The target is a bacterial Gfo/Idh/MocA family protein.

Target sequence: MEKIKVGIIGTGFIGPTHIEAIRRLGFVEVYALAGSSQDLAEEKAAKLGIQNAYGDYREMLKNKEIQVVHNCTPNHLHFEINRDIILAGKLPLMKD

Starting minibinder sequence: SRLEELIELLMRLMKRYSRIYDRFDRFPEENGEDEIDEEVREYFQELFYDTVKEMYKVLRELLREMRELERRQ

The predicted pose of the binder on its target:
């Protein structure tokens, strides 16, 4: 069975605890991370062992390997970003 | 319908996830601490894992159903 490739938007909540829980499933790959800048996203991705880092989540959404996106941004951004995720043909998972 | 049931279940699971996240994020301040110690971190890690496991089981079925609908068009 093919692994579900996941992208993450936002860097506030996401840390080792969250990433470890996802990776422990065995059928999910934490494939990409998008932050507010390329440098910060690269730094965080390296610490979490994530291969792909984006300074702009809209560029991450162009990656067709990603099927599911965790929206870990502040609540006031949820509607716009979840809409963009859906329009890119992906499923959003979000903190409410 | 099956699709509607899966969406509703996923929404309930996302609410559960959000509640766990809020507890984790607020835990140090609510308990007069600067950071979470190892035992507390492990507790939240298990709660996250349990919820994420259920979410991805439902999500995998949902993705399968959506793919089948696209093939029929």
């Amino acid at each position: 069975m093919e692994k579900i490739k996941v992208g993450i938007i936002g860097t506030g909540f996401i840390g080792p605890t969250h990433i470890e829980a996802i990776r422990r499933l065995g059928f999910v790959e934490v494939y990409a991370l998008a932050g507010s800048s390329q440098d910060l996203a690269e730094e965080k991705a390296a610490k979490l062992g994530i291969q792909n880092a984006y300074g702009d989540y809209r560029e991450m959404l162009k990656n067709k390997e990603i099927q599911v996106v965790h929206n870990c941004t502040p609540n006031h951004l949820h509607f716009e970003i979840n809409r963009d995720i859906i329009l890119a043909g992906k499923l959003p998972l979000m903190k409410d | 319908s099956r699709l509607e049931e899966l969406i509703e279940l996923l929404m309930r699971l996302m609410k559960r996830y959000s509640r766990i996240y809020d507890r984790f994020d607020r835990f140090p301040e609510e308990n007069g601490e600067d950071e979470i110690d190892e035992e507390v971190r492990e507790y939240f890690q298990e709660l996250f894992y349990d919820t994420v496991k259920e979410m991805y089981k439902v999500l995998r079925e949902l993705l399968r159903e959506m793919r089948e609908l696209e093939r029929r068009q």

All structures and binding effects here are computed rather than measured, so any of them may be mistaken.

## Variant 1

Q: Does S18T+K53N+R60Y in the binder damage its interface with the target?

A: Yes, binding is predicted to suffer. S18T sits in the binder's first helix and the other two mutations in its second. Neither design settles into a reliable position on the target, so contacts cannot explain the drop. The starting design remains the running best.

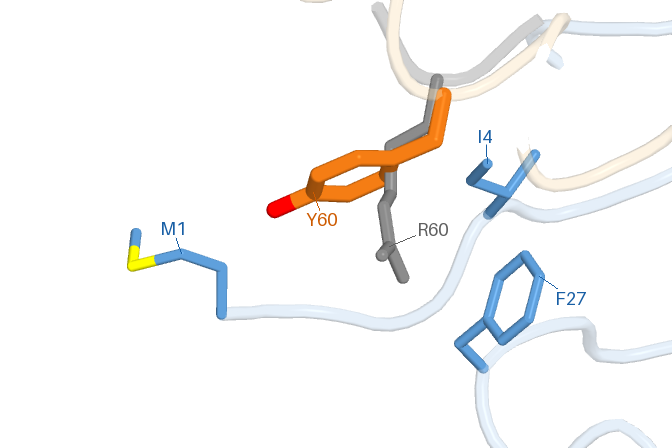
R60Y near target M1, I4 and F27, with the old side chain gray, the new one orange and target residues blue. Dashes in these pictures mark polar contacts in a single prediction; the text counts only contacts that most of the models share.

## Variant 2

Q: What is the expected affinity change for M14A+Y43E+K53L?

A: A decrease. The binder loses a greasy side chain in its first helix, and gains an acid and loses a base in its second. Its placement stays uncertain, and no single mutation can be blamed.

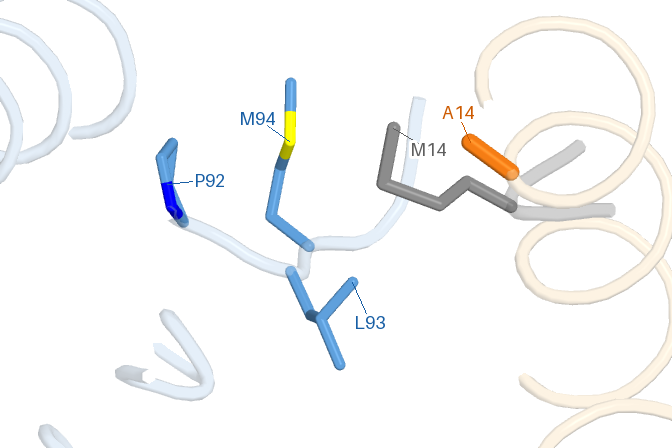
M14A near target P92, L93 and M94.

## Variant 3

Q: In which direction does R41S push binding?

A: Nowhere; predicted binding stays about level. Removing this positive charge from the second helix leaves the binder without a clear docking position, and the mutation is not kept.

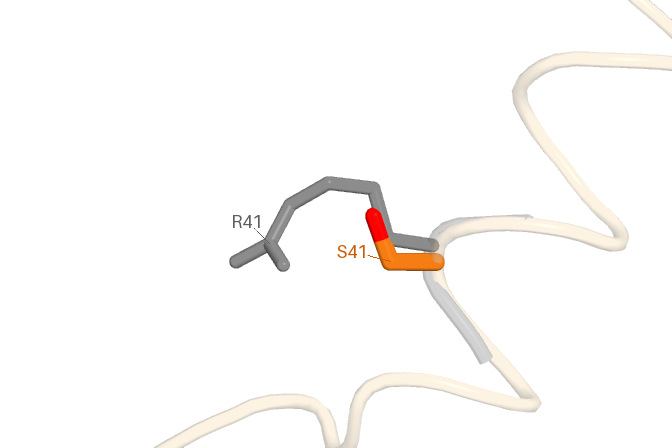
R41S, with the old binder overlaid on the new pose and no target residue close enough to draw.

## Variant 4

Q: Is R60N worth synthesizing if my goal is higher predicted affinity?

A: No, it is predicted to bind worse. A short, neutral amide replaces a long, charged side chain in the second helix. That may cost some helix stability, but there are no dependable contacts to judge by.

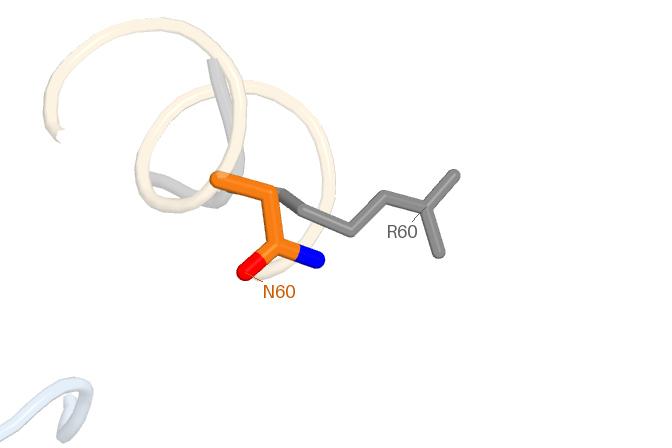
R60N, with the old binder overlaid on the new pose and no target residue near enough to show.

## Variant 5

Q: Would S18K harm the interface?

A: Yes, binding is predicted to weaken. A small hydroxyl side chain in the first helix becomes long and positive. With the binding mode still unresolved, the cause is unclear.

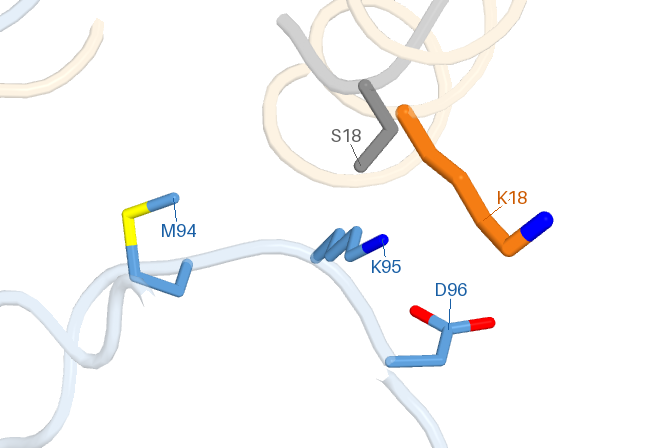
S18K near target M94, K95 and D96.

## Variant 6

Q: How is affinity expected to change with M55W?

A: Hardly at all. A large aromatic side chain here in the second helix does not settle the binder onto the target. The starting design is still the running best.

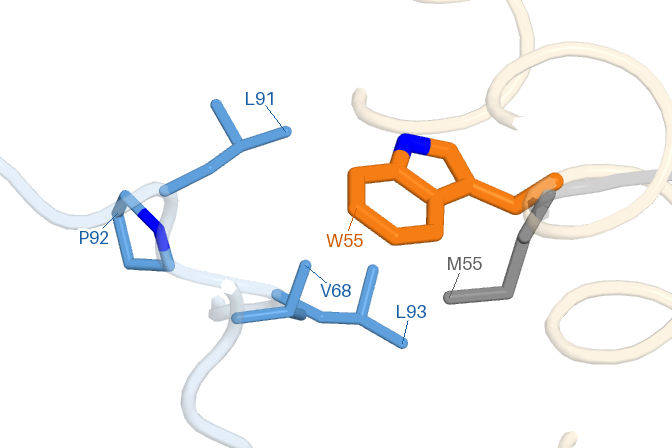
M55W near target V68, L91, P92 and L93.

## Variant 7

Q: Which way does Q45I move binding?

A: Upward, by prediction. The binder now takes a well-defined position, with I45 of its second helix resting against T17, E20, A21 and R24 on a target helix.

Although much of this patch is polar, it offers methyl groups and the carbon stems of charged side chains. Isoleucine plausibly covers these better than glutamine, whose amide needs water or a hydrogen-bond partner. This variant becomes the running best.

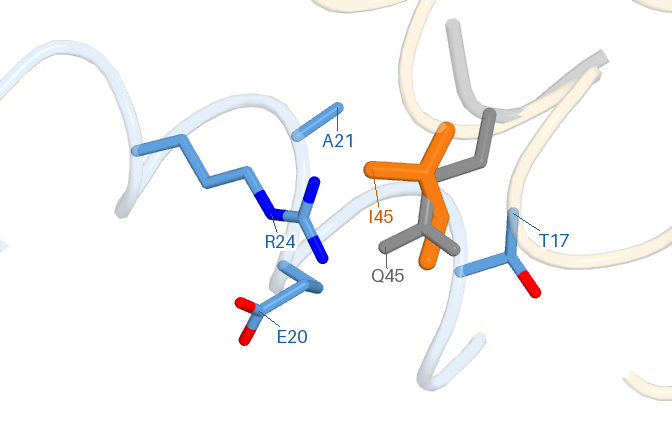
Q45I with target T17, E20, A21 and R24.

## Variant 8

Q: Going by predicted affinity, is M14Q+Y17W+F24M worth making?

A: Yes, it is expected to bind better. All three mutations lie in the first helix. Binder Y17 only grazes target H18 and K95, whereas W17 lies against both, reaches target M94 and hydrogen-bonds to H18. Binder M14 touches target L93 and M94; Q14 keeps the L93 contact and hydrogen-bonds to the M94 backbone. Binder M24 meets target T17, as F24 does.

Elsewhere, binder L62 and M66 reach target L91 and binder L63 reaches target Q67, while binder Y49 leaves target A21. Broader contact and new hydrogen bonds could explain the gain, but the credit cannot be divided here. All three mutations enter the running best.

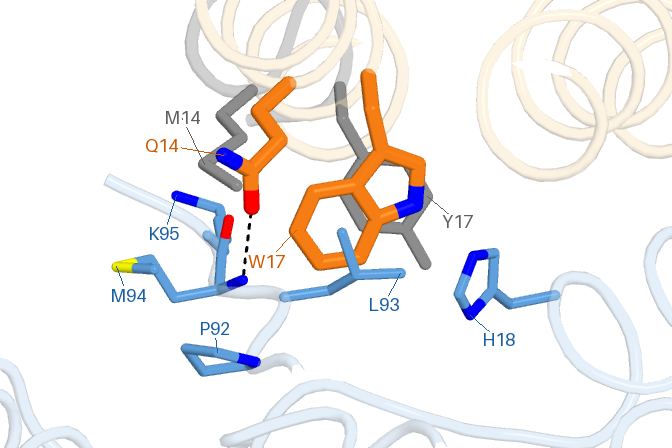
Y17W and M14Q with target H18, P92, L93, M94 and K95.

## Variant 9

Q: Does K53L damage the interface?

A: No, predicted binding holds about steady. Binder K53, in the second helix, already touches target L25, and leucine adds target F27. The stem of lysine may supply all the nonpolar surface that is useful here. The running best keeps K53.

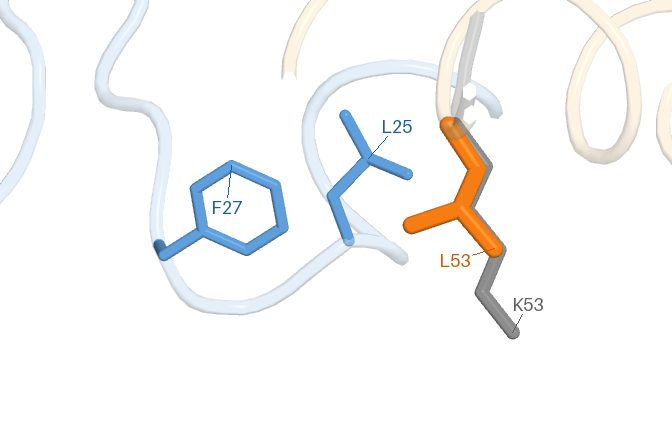
K53L with target L25 and F27.

## Variant 10

Q: What affinity change is expected for Y21S?

A: A large increase. Binder Y21, in the first helix, leans on target F13 and K95 and hydrogen-bonds to the F13 backbone. Serine gives this up and hydrogen-bonds to target H18 instead.

The neighbors shift too. Binder W17 trades target M94 for I22, and binder Y49 regains target A21. Binder Q14 loses target L93 and its backbone hydrogen bond, resting against target M94 instead. Tyrosine may prop the helix away from a better fit, a reminder that a residue with good contacts can still be in the way. Y21S joins the running best.

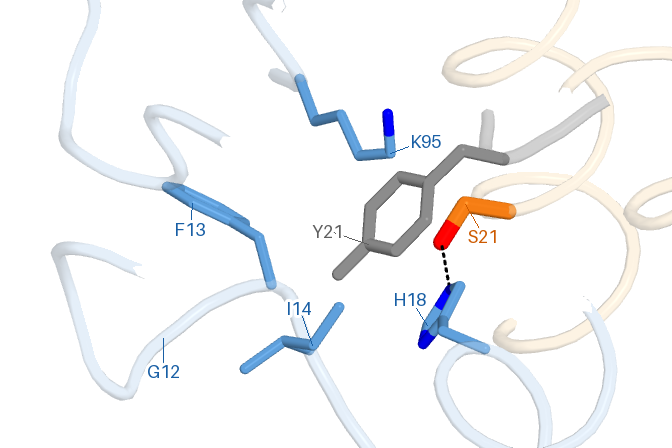
Y21S with target G12, F13, I14, H18 and K95.

## Variant 11

Q: In which direction does L59V push binding?

A: Predicted binding stays roughly put. Binder L59, in the second helix, covers V68, L91 and L93 on the target's strands. The shorter valine loses V68 but keeps both leucines, and other contacts reshuffle, with binder Y56 reaching target I4. This greasy patch seems to tolerate either size. The running best keeps L59.

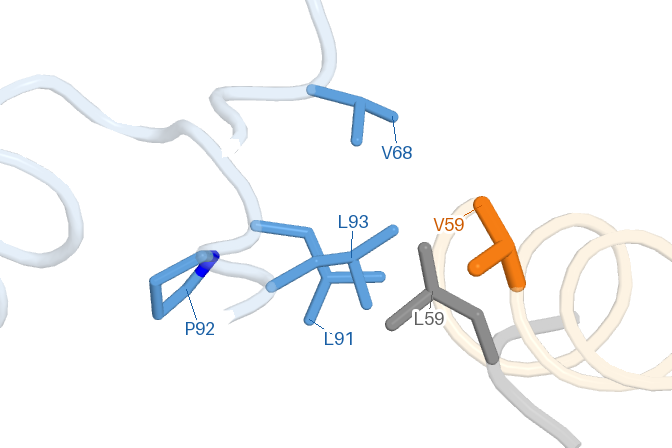
L59V with target V68, L91, P92 and L93.

## Variant 12

Q: Is Y49A worth synthesizing, judging by its computed affinity?

A: No, it is predicted to bind far worse. Binder Y49, in the second helix, spans target A21, R24 and L25, while alanine reaches only A21. A broad ring suits both the leucine and the long arginine side chain, so removing it likely uncovers an important surface. New contacts, such as binder F48 with target A21, do not compensate. Y49 stays.

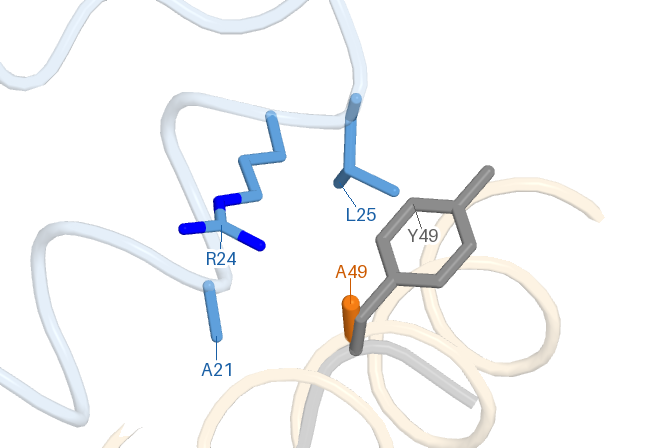
Y49A with target A21, R24 and L25.

## Variant 13

Q: Would W17S hurt the interface?

A: Yes, binding is expected to suffer badly. Binder W17 fits against target H18, I22 and K95, but serine only brushes H18. Binder S21 also loses its hydrogen bond to H18, and binder Y49 slips off target A21. The large ring appears to fill space between the target's helix and strand while steadying nearby contacts. W17 stays.

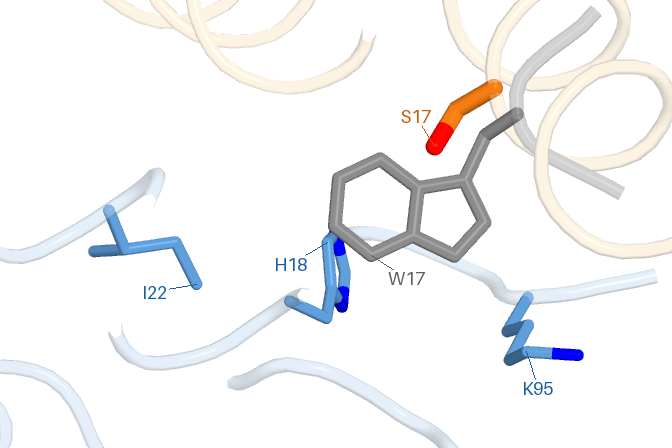
W17S with target H18, I22 and K95.

## Variant 14

Q: What is the expected affinity change for D22R+D25E+I36V?

A: A decrease. Binder positions 22 and 25, in the first helix, and 36, in the loop, make no lasting target contact before or after. Yet binder Y49 loses target A21, and binder Y56 loses its snug contact with target H70. The effect may be indirect, through the binder's shape or charge. The running best is unchanged.

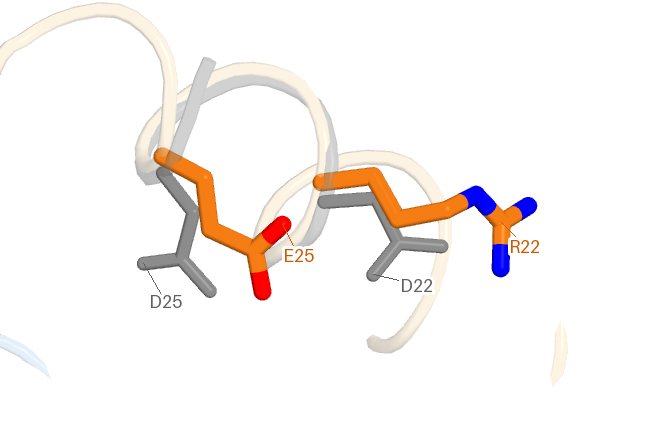
D22R and D25E, with no target residue close enough to draw.

## Variant 15

Q: Which way does Q14F move binding?

A: Sharply downward, by prediction. Binder Q14 touches target M94, and phenylalanine spreads across target L93, M94 and K95. However, binder S18 loses its hydrogen bond to the target D96 backbone. The rigid ring may displace the first helix where flexible glutamine fits, so wider contact need not help. Q14 stays.

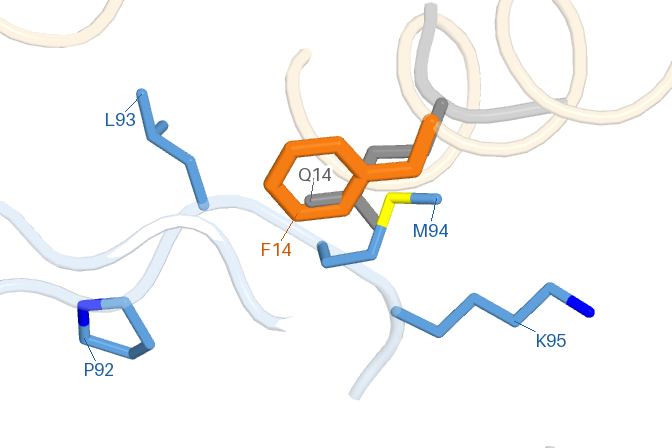
Q14F with target P92, L93, M94 and K95.

## Variant 16

Q: If I want higher predicted affinity, should I make F48S+Y49F+M55Q?

A: No, it is expected to bind much worse. All three mutations sit in the second helix. Binder F48 covers target T17 and H18, whereas serine only skims target A21. Binder F49 keeps target R24 and L25 but loses A21, as does binder I45. Binder M55 lightly touches target L93 and K95, and Q55 only L93.

A new hydrogen bond from binder S21 to target K95 is among the gains that fail to offset this. Losing the F48 ring is a plausible cause, but no variant tests it alone. None of these mutations is kept.

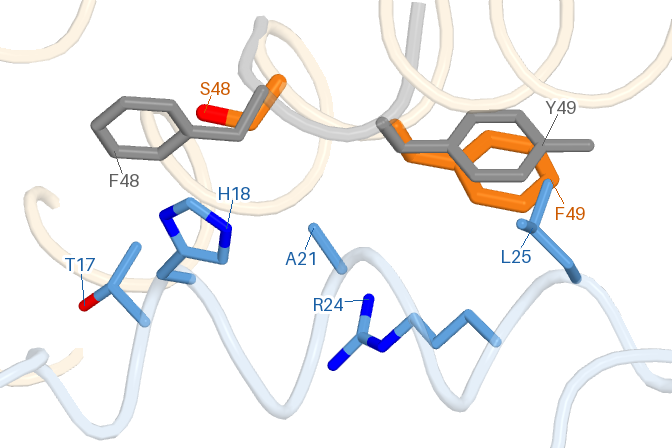
Y49F and F48S with target T17, H18, A21, R24 and L25.

## Variant 17

Q: Does W17D damage the interface?

A: Yes, modelled binding suffers. Binder D17 touches and hydrogen-bonds to target H18 and forms a salt bridge with target K95, but loses tryptophan's contact with target I22. As with serine, binder S21 loses its bond to H18 and binder Y49 leaves target A21. The polar pairings may explain why the predicted drop is milder than for W17S, yet they do not replace the ring. W17 stays.

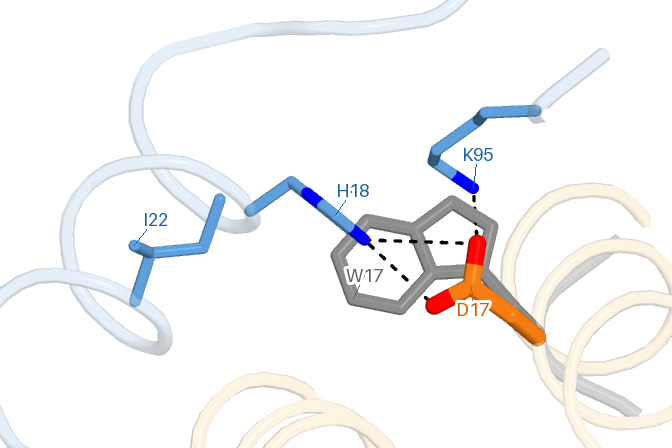
W17D with target H18, I22 and K95.

## What the target wants

The best design overall is variant 10, which carries M14Q+Y17W+Y21S+F24M+Q45I. It has a well-defined modelled interface and is predicted to bind far better than the starting design.

Final sequence: SRLEELIELLMRLQKRWSRISDRMDRFPEENGEDEIDEEVREYFIELFYDTVKEMYKVLRELLREMRELERRQ

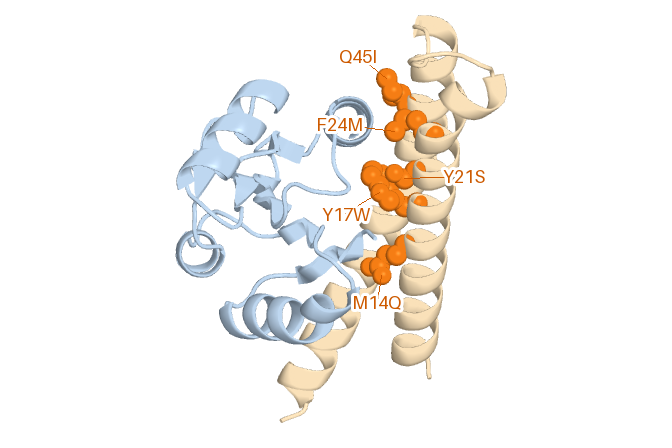
The final complex, with the target pale blue, the binder pale orange and side chains that differ from the start as orange spheres.

On the binder's second helix, the predictions favor nonpolar and aromatic side chains covering the target helix from T17 to L25. Binder I45 and Y49 have the clearest support, with F48 and V52 alongside and a salt bridge from binder E42 to target R24. Further along, binder Y56 spans target L25, F27, V28, V68, H70 and L93 and hydrogen-bonds to H70, though it is never mutated. Binder L59 and L63 meet the greasy strand surface around target L91. Position 59 accepts leucine or valine, and position 53 lysine or leucine.

On the first helix, the predictions favor a large aromatic at 17, against target H18, I22 and K95, and a small polar residue at 21 that hydrogen-bonds to H18. They prefer flexible glutamine to phenylalanine at 14, and the modelled interface has binder S18 bonded to the target D96 backbone.

The predictions argue against shrinking binder W17 or Y49, placing bulky rings at 14 or 21, and trading the W17 ring for a salt bridge. They also warn against assuming that positions away from the interface are free to change.